Our target is a DUF45 domain-containing protein from Streptomyces, and the sequence shown may be one domain of it.

Target sequence: MRISTVRFLFGGGRISKYAKAIAPDAEKLVRDKFGSLPAVHLVLNGDTSQMDHLVNTAEAQLLSGINPSQVNAVSRSDRHSRRAYGQTSIDRSGVLIVLQVPNMRHERDVAETLVHELVHAHQLGDRSARELHLKYLRHVWGQQAMKPNTLSAYELLIEQREVEAYGAEDLAAQL

Starting binder, a minibinder of 68 residues: MSAFEFVLAYLRSRFPDSDLSEAQLERIAERILELGGLEGLETAKEVLRSFRNGGWREIVREAAEEVR

The two are predicted to dock like this:
């Protein structure tokens, strides 16, 4: 797991230090329960308005013909994105996890969210899951539409993945 | 899936070994939506937007305690 801190005026503080301290154990815990994990880039983000830009930049690098101004145009943060604790997506090296550090007041928030997002890393880590998510991203970015029945099935799969990730958050008690 | 179906699926994932009946799980799911102010939401997408806020973890704990 590679860990970066971004968008802090002064170091990441107590929460970022805790996230770095537990990250190897959280990765082992999820791997032991669910199976293999891809290469994970964990980004500790200090500006909640920038999460969509961080994620969209990583996704755009997987797609051809998307320039920085297109990424900026679609990266307006909404109320729900600013309030979220984290997000997972695919990137060039494997999986990107963004943690919204300013939204986390307690060490438990960090532990539960990191377990949740690592379950998503597992779900997106195998080759066929990654390829299907790439097709979804091409649809979302307007490059190649998914057939409506395939899109509906994938949106259901996304919902099932969230059920699994939320259900696994109790593992964080072992951290 | 519907909002109710999503919350119910979450409860089954979260408490896989519970002794709770299906009727009790449905009761907890209804209570979670009520406590979260989500009565009338129709879809899992709408619930997911609310669940991304950390406050939902506390609502789930409260609803589960009420059943016991």
């Amino acid at each position: 797991m590679r860990i970066s801190t971004v968008r802090f005026l002064f170091g990441g503080g107590r929460i970022s230090k805790y996230a770095k301290a537990i990250a190897p154990d959280a990765e082992k815990l999820v791997r032991d329960k669910f199976g293999s994990l891809p290469a994970v880039h964990l980004v500790l983000n200090g500006d909640t308005s920038q999460m969509d830009h961080l994620v969209n930049t990583a996704e755009a690098q997987l797609l051809s013909g998307i320039n920085p101004s297109q990424v900026n145009a679609v990266s307006r943060s909404d109320r729900h994105s600013r309030r979220a604790y984290g997000q997972t997506s695919i990137d060039r090296s494997g999986v990107l996890i963004v943690l919204q550090v300013p939204n986390m007041r307690h060490e438990r928030d960090v532990a539960e969210t990191l377990v949740h997002e690592l379950v998503h890393a597992h779900q997106l880590g195998d080759r066929s899951a990654r390829e299907l998510h790439l097709k979804y991203l091409r649809h979302v970015w307007g490059q190649q539409a998914m057939k409506p029945n395939t899109l509906s099935a994938y949106e259901l799969l996304i919902e099932q993945r969230e059920v699994e990730a939320y259900g696994a958050e109790d593992l964080a008690a072992q951290l | 899936m519907s909002a109710f179906e999503f919350v119910l699926a979450y409860l089954r994932s979260r408490f896989p070994d519970s002794d709770l009946s299906e009727a009790q799980l449905e009761r907890i799911a209804e209570r979670i939506l009520e406590l979260g102010g989500l009565e009338g939401l129709e879809t899992a997408k709408e619930v997911l937007r609310s669940f991304r806020n950390g406050g939902w973890r506390e609502i789930v704990r409260e609803a589960a305690e009420e059943v016991r």

Every structure and every effect on binding here is computed, read from how a structure prediction model judges the interface, and none of it is measured.

The first round takes the substitution N53F. The complex between the target and the N53F variant is predicted to bind less tightly than the starting design. Residue 53 of the binder sits near the end of helix 3, where N53 only grazes the target's R83. With phenylalanine there, the model can't place the side chain with confidence. A likely reason is that a large, greasy ring gains little beside a charged arginine. The starting design remains the best design so far.

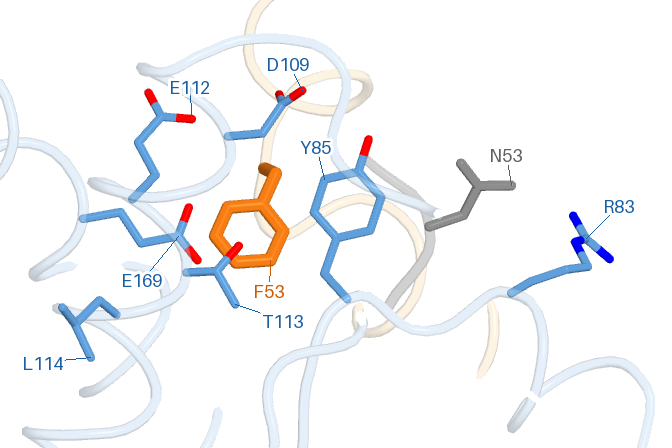
Close-up of N53F laid onto the earlier design's pose, with the old side chain in gray, the new one in orange and target residues, among them R83, Y85 and E112, in blue. Only one of the repeated predictions is pictured each time, with dashes for its possible hydrogen bonds; the text counts only contacts that most of the models share.

Next comes M1F, at the very start of the binder. Modeling suggests that, upon M1F, the binder loses affinity for the target. M1 lies in a loop, resting against the target's L156 and E159, and its backbone hydrogen-bonds to E159. Once phenylalanine replaces it, no reliable placement emerges. Perhaps the flexible methionine fits this spot more easily than a rigid ring does. M1 stays.

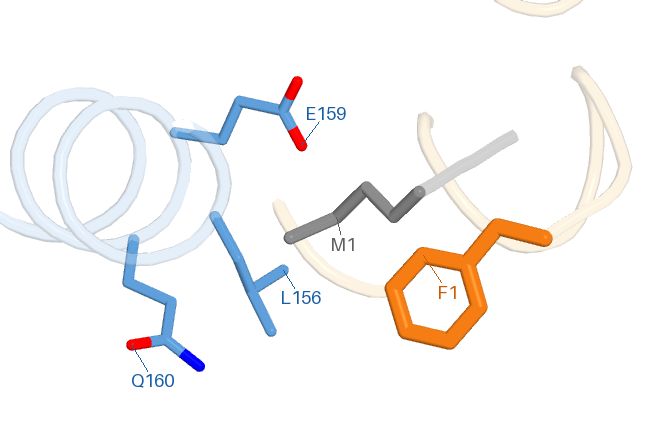
Close-up of M1F laid onto the earlier design's pose, with target residues L156, E159 and Q160.

Now to the middle of helix 3, and L48H. We try L48H; binding to the target rises, per the model. In the starting design, the binder's L48 leans on the target's E162, an oily side chain against an acidic one. H48 still covers E162, but it also packs against Y166 and forms a hydrogen bond with it. Histidine is polar and aromatic, so it probably suits this pair better than leucine can. L48H is carried forward.

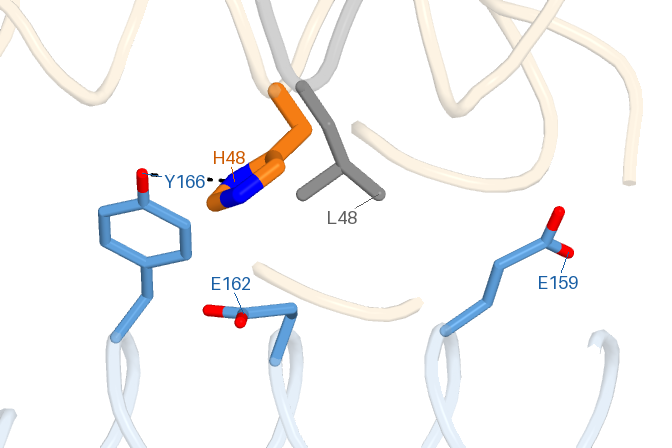
Close-up of L48H, with target residues E159, E162 and Y166.

Here P16A is examined, in the loop just after helix 1. Binding to the target is enhanced by it, in the model's estimate. What's curious is that residue 16 has no steady contact with the target, either as proline or as alanine. Elsewhere, the binder's R61 even loses its salt bridge with the target's E112. So the contacts don't explain this gain, and we should leave it at that. P16A joins L48H in the best design so far.

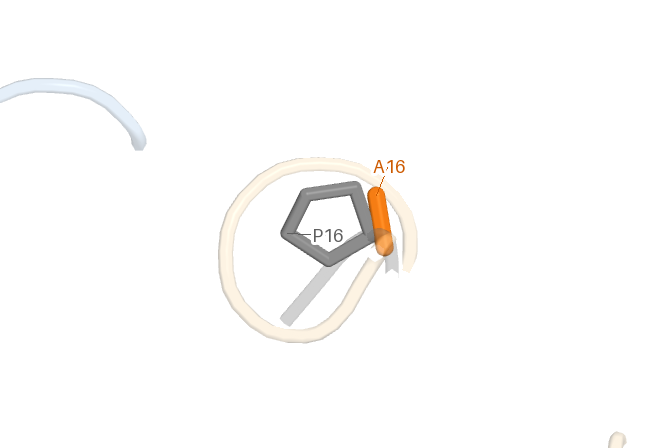
Close-up of P16A, where no target residue is close enough to be drawn.

The following round puts R52H into helix 3. It is the R52H variant whose binding to the target is assessed here, and that binding is predicted to be far weaker than that of the best design so far. R52 does a lot of work. It packs on the target's A84, its backbone pairs with that of Y85, and its side chain hydrogen-bonds to the backbone of G86 and to Q87. For H52, the model commits to no position at all. Histidine is shorter than arginine, which may leave it unable to cover the same ground. R52 is kept.

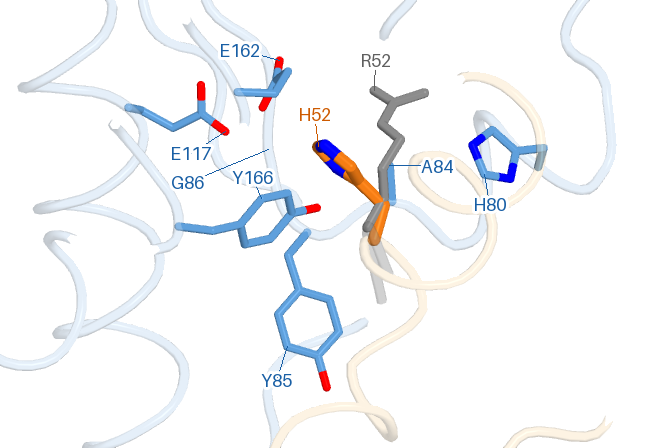
Close-up of R52H, with target residues including A84, Y85, G86 and Y166.

Two neighbours change together in this round, F51L and R52K. Binding is evaluated for the pair, which hurts predicted binding badly. Before the change, the binder's F51 packs on the target's Y166, while R52 holds the A84 to Q87 stretch as just described. Afterwards, neither L51 nor K52 has a dependable placement. Leucine gives up an aromatic ring facing a tyrosine, and lysine offers fewer hydrogen-bonding groups than arginine, so either could plausibly contribute. The round can't tell us how much each one costs. Both are dropped.

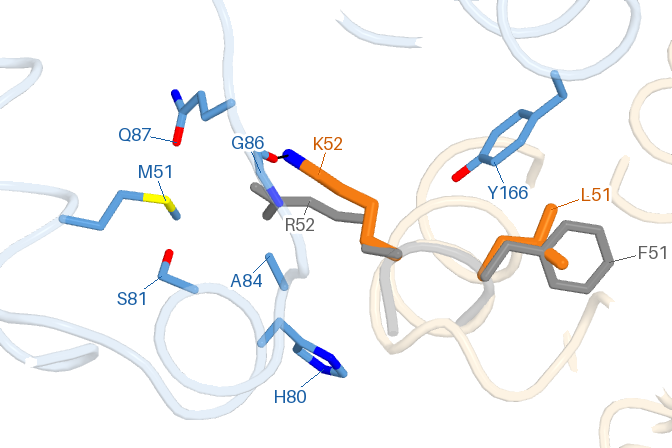
Close-up of F51L and R52K, with target residues including A84, G86, Q87 and Y166.

Another pair follows: R14V in helix 1 and A44G in helix 3. The complex between the target and the R14V, A44G variant is predicted to bind more tightly than the best design so far. That may surprise you, because R14 has a salt bridge with the target's D170, and V14 merely brushes G167 and D170. At the other site, A44 packs on E159, whereas G44 hydrogen-bonds to E159 through its backbone. Around them, the binder's M1 now packs on Q160, F6 on E159, and K45 adds its own backbone hydrogen bond to E159. One reading is that the smaller glycine lets the binder sit closer to E159, but with two substitutions made at once, neither can claim the credit. Both go forward.

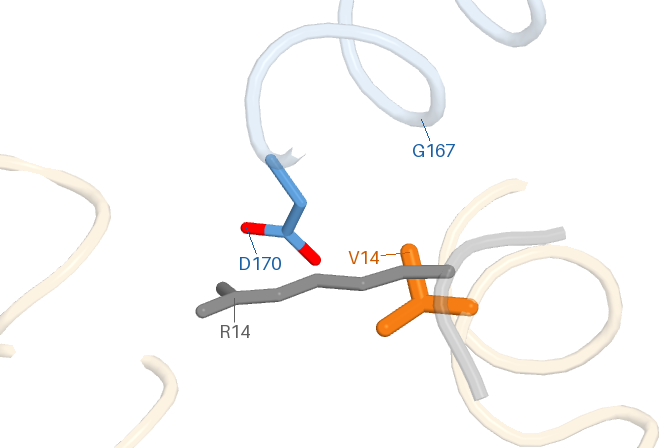
Close-up of R14V, made together with A44G, with target residues G167 and D170.

We move to helix 4 for R57M. Modeling suggests that, upon R57M, the binder loses affinity for the target. R57 faces a cluster of acids on the target: it packs on E112 and forms salt bridges with E112, E169 and D170. M57 is left with only faint contact with those same three residues. Methionine has length but no charge, so it presumably can't answer the acids. The arginine stays.

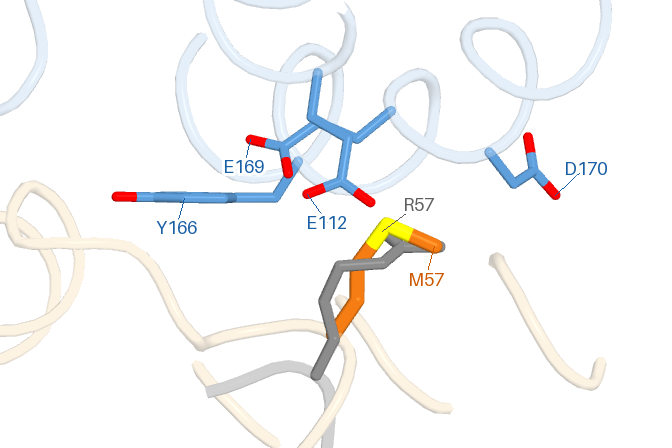
Close-up of R57M, with target residues E112, Y166, E169 and D170.

M1N and G54F arrive together. We try the pair; binding to the target drops sharply, per the model. By now M1 packs on the target's L156, E159 and Q160, with its backbone bonded to E159, while G54, in the loop after helix 3, just touches Y85. Neither N1 nor F54 settles into a pose the model trusts. Asparagine is shorter and more polar than methionine, which may cost packing at the first site. Still, the drop belongs to the pair, and we can't divide it. Neither is kept.

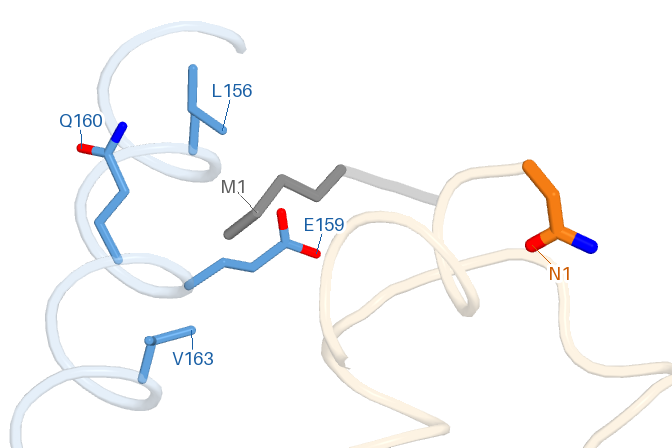
Close-up of M1N, made together with G54F and laid onto the earlier design's pose, with target residues L156, E159, Q160 and V163.

Here F6M and F51L are examined together. Binding to the target is greatly diminished by them, according to the prediction. F6, in helix 1, packs on four target residues, E159, E162, V163 and Y166, and F51 in helix 3 packs on Y166 as well. Both replacements end up without a convincing pose. Two aromatic rings leave the same neighbourhood, and flexible chains probably fill it less well. This is the second time F51L appears in a losing pair, but it has never been tested alone. Both phenylalanines remain.

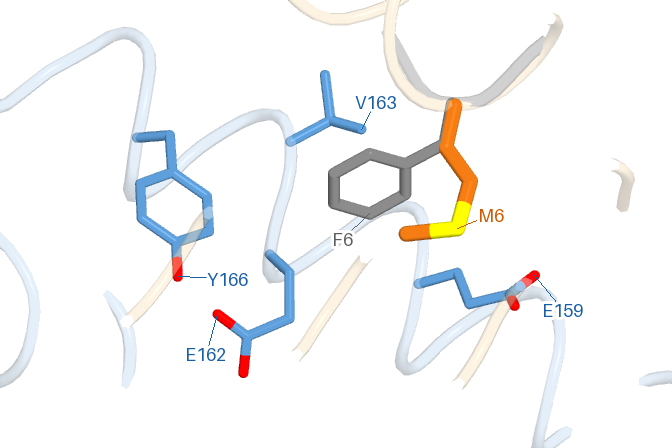
Close-up of F6M, made together with F51L and laid onto the earlier design's pose, with target residues E159, E162, V163 and Y166.

Back to position 57, this time with R57K. It is the R57K variant whose binding to the target is assessed here, and that binding is predicted to be stronger than that of the best design so far. K57 keeps the salt bridges with the target's E112, E169 and D170, and it packs on E169 as well as E112. Nearby, V14 now packs on G167, and R52 hydrogen-bonds to Q87. The positive charge is preserved, which fits the acidic surroundings; lysine's edge over arginine may come from the added packing. R57K is carried forward.

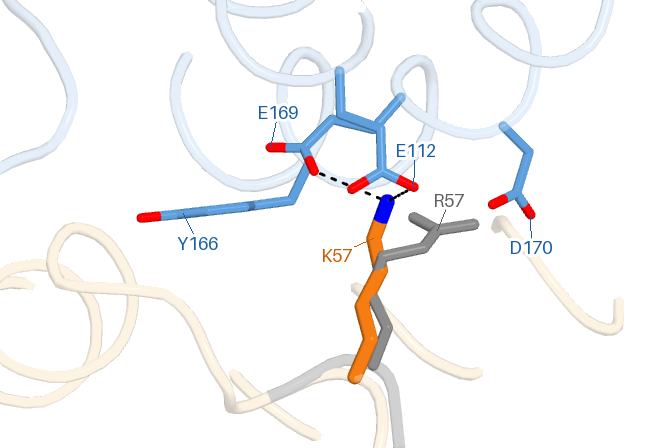
Close-up of R57K, with target residues E112, Y166, E169 and D170.

The same position is changed again, with K57Y. Binding is evaluated for K57Y, which hurts it severely in the model. K57 was bridging three acids, and Y57 finds no stable place among them. Tyrosine is polar at its tip but carries no positive charge, and that is the likeliest problem, as it was for methionine. K57 stays.

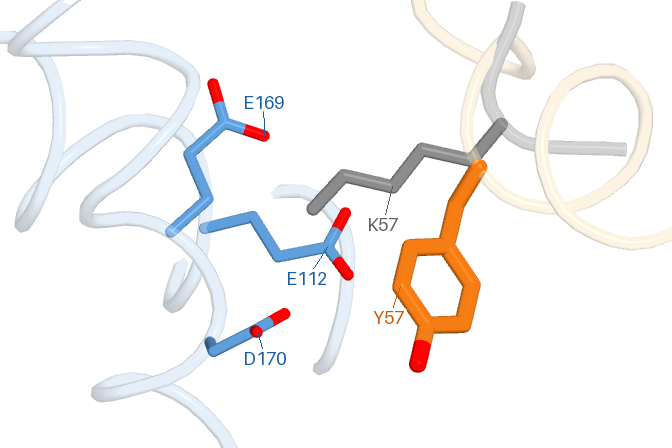
Close-up of K57Y, with target residues E112, E169 and D170.

We return to position 52 with R52G. The complex between the target and the R52G variant is predicted to bind far less tightly than the best design so far. This one is instructive, because G52 keeps both backbone hydrogen bonds, to the target's Y85 and Y166. What disappears is the side chain's share: the packing on A84 and the hydrogen bond to Q87. The neighbouring N53 also loses its hydrogen bond to the backbone of A84. It seems the backbone contacts alone aren't enough, and the arginine side chain is needed too. R52 is retained.

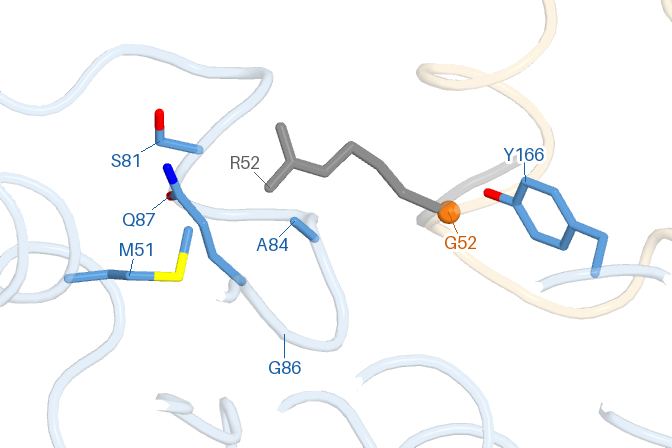
Close-up of R52G, with target residues including A84, G86, Q87 and Y166.

Position 48 comes up again, now as H48R. Modeling suggests that, upon H48R, the binder loses a great deal of affinity for the target. H48 packs on and hydrogen-bonds to both E162 and Y166 of the target, and its backbone bonds to Y166 too. R48 gets no trustworthy placement. On charge alone, you might expect arginine to like E162, so the contacts don't really explain the size of this loss. H48 stays.

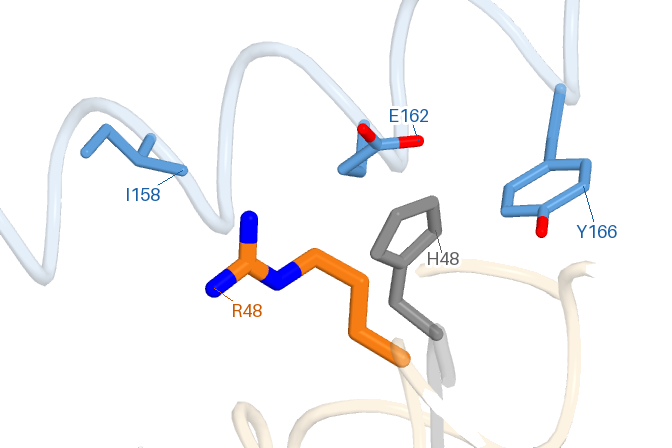
Close-up of H48R, with target residues I158, E162 and Y166.

One more look at this position, with H48S. We try H48S; binding to the target falls steeply, per the model. S48 keeps the backbone hydrogen bond to Y166 but loses the side chain's packing and hydrogen bonds. There are gains elsewhere, with R49 packing on the target's H80 and R52 forming a salt bridge with E162. There are also losses: G44's backbone bond to E159, R52's bond to Q87 and N53's bond to the backbone of A84. Serine is polar but probably too small to fill histidine's place. H48 holds.

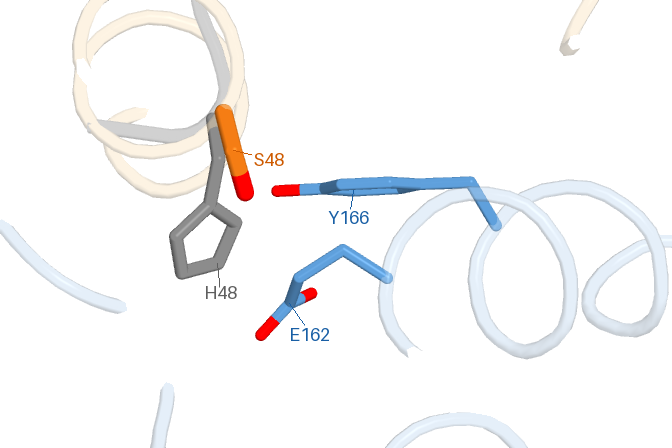
Close-up of H48S, with target residues E162 and Y166.

Then F6H, in helix 1. Here F6H is examined on its own, and binding to the target is strongly diminished by it, as predicted. F6 packs on E159, E162, V163 and Y166, and H6 has no pose the model stands behind. Histidine is aromatic too, but more polar, so this site probably wants a greasier ring. F6 remains.

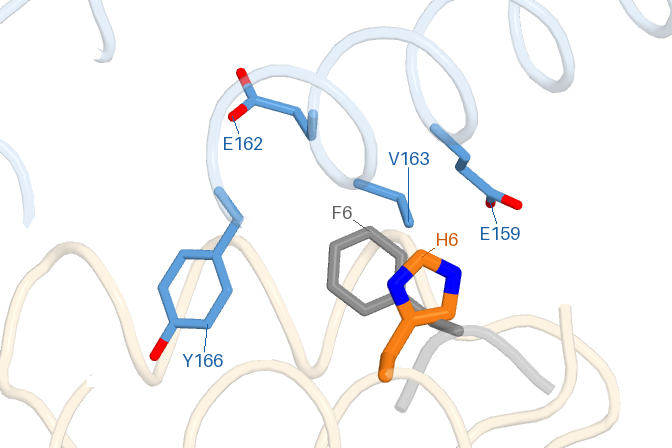
Close-up of F6H, with target residues E159, E162, V163 and Y166.

That leaves the R57K design as the best overall, carrying L48H, P16A, R14V, A44G and R57K, and its predicted binding is far stronger than the starting design's.

Final binder sequence: MSAFEFVLAYLRSVFADSDLSEAQLERIAERILELGGLEGLETGKEVHRSFRNGGWKEIVREAAEEVR

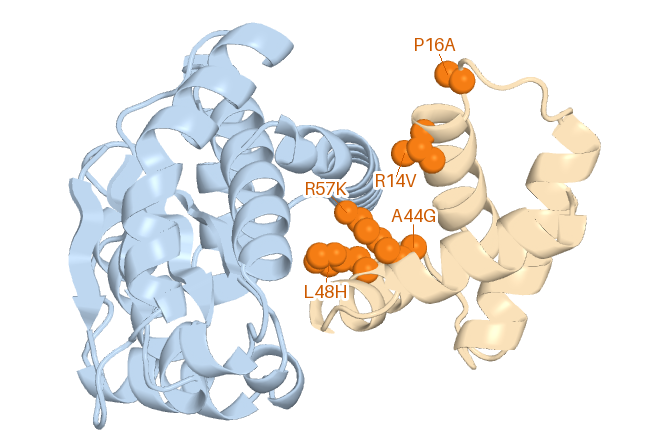
The whole final complex, with the target in pale blue, the binder in pale orange and the side chains that differ from the start shown as orange spheres.

So what does this target want from a binder? Along its helix from L156 to Y166, the predictions favor a greasy aromatic at position 6, where histidine fails alone and methionine fails as part of a pair. Phenylalanine at 51 looks worth keeping, though leucine was only ever tried there alongside another change. Methionine suits position 1 better than phenylalanine, and asparagine is doubtful. Position 48 favors histidine, which combines packing with hydrogen bonds; leucine is weaker, and serine and arginine are much worse.

Facing the acids E112, E169 and D170, position 57 needs a positive charge, with lysine ahead of arginine and the uncharged methionine and tyrosine both behind. Next to the A84 to Q87 stretch, keep arginine at 52, since histidine and glycine each cost a lot and lysine did no better in its pair. Beside it, asparagine at 53 is favored over a bulky phenylalanine.

Valine at 14 and glycine at 44 are favored as a pair, and alanine at 16 helps for reasons the contacts don't show. Above all, the predictions advise against trimming the side chains at 48 and 52, or removing the charge at 57.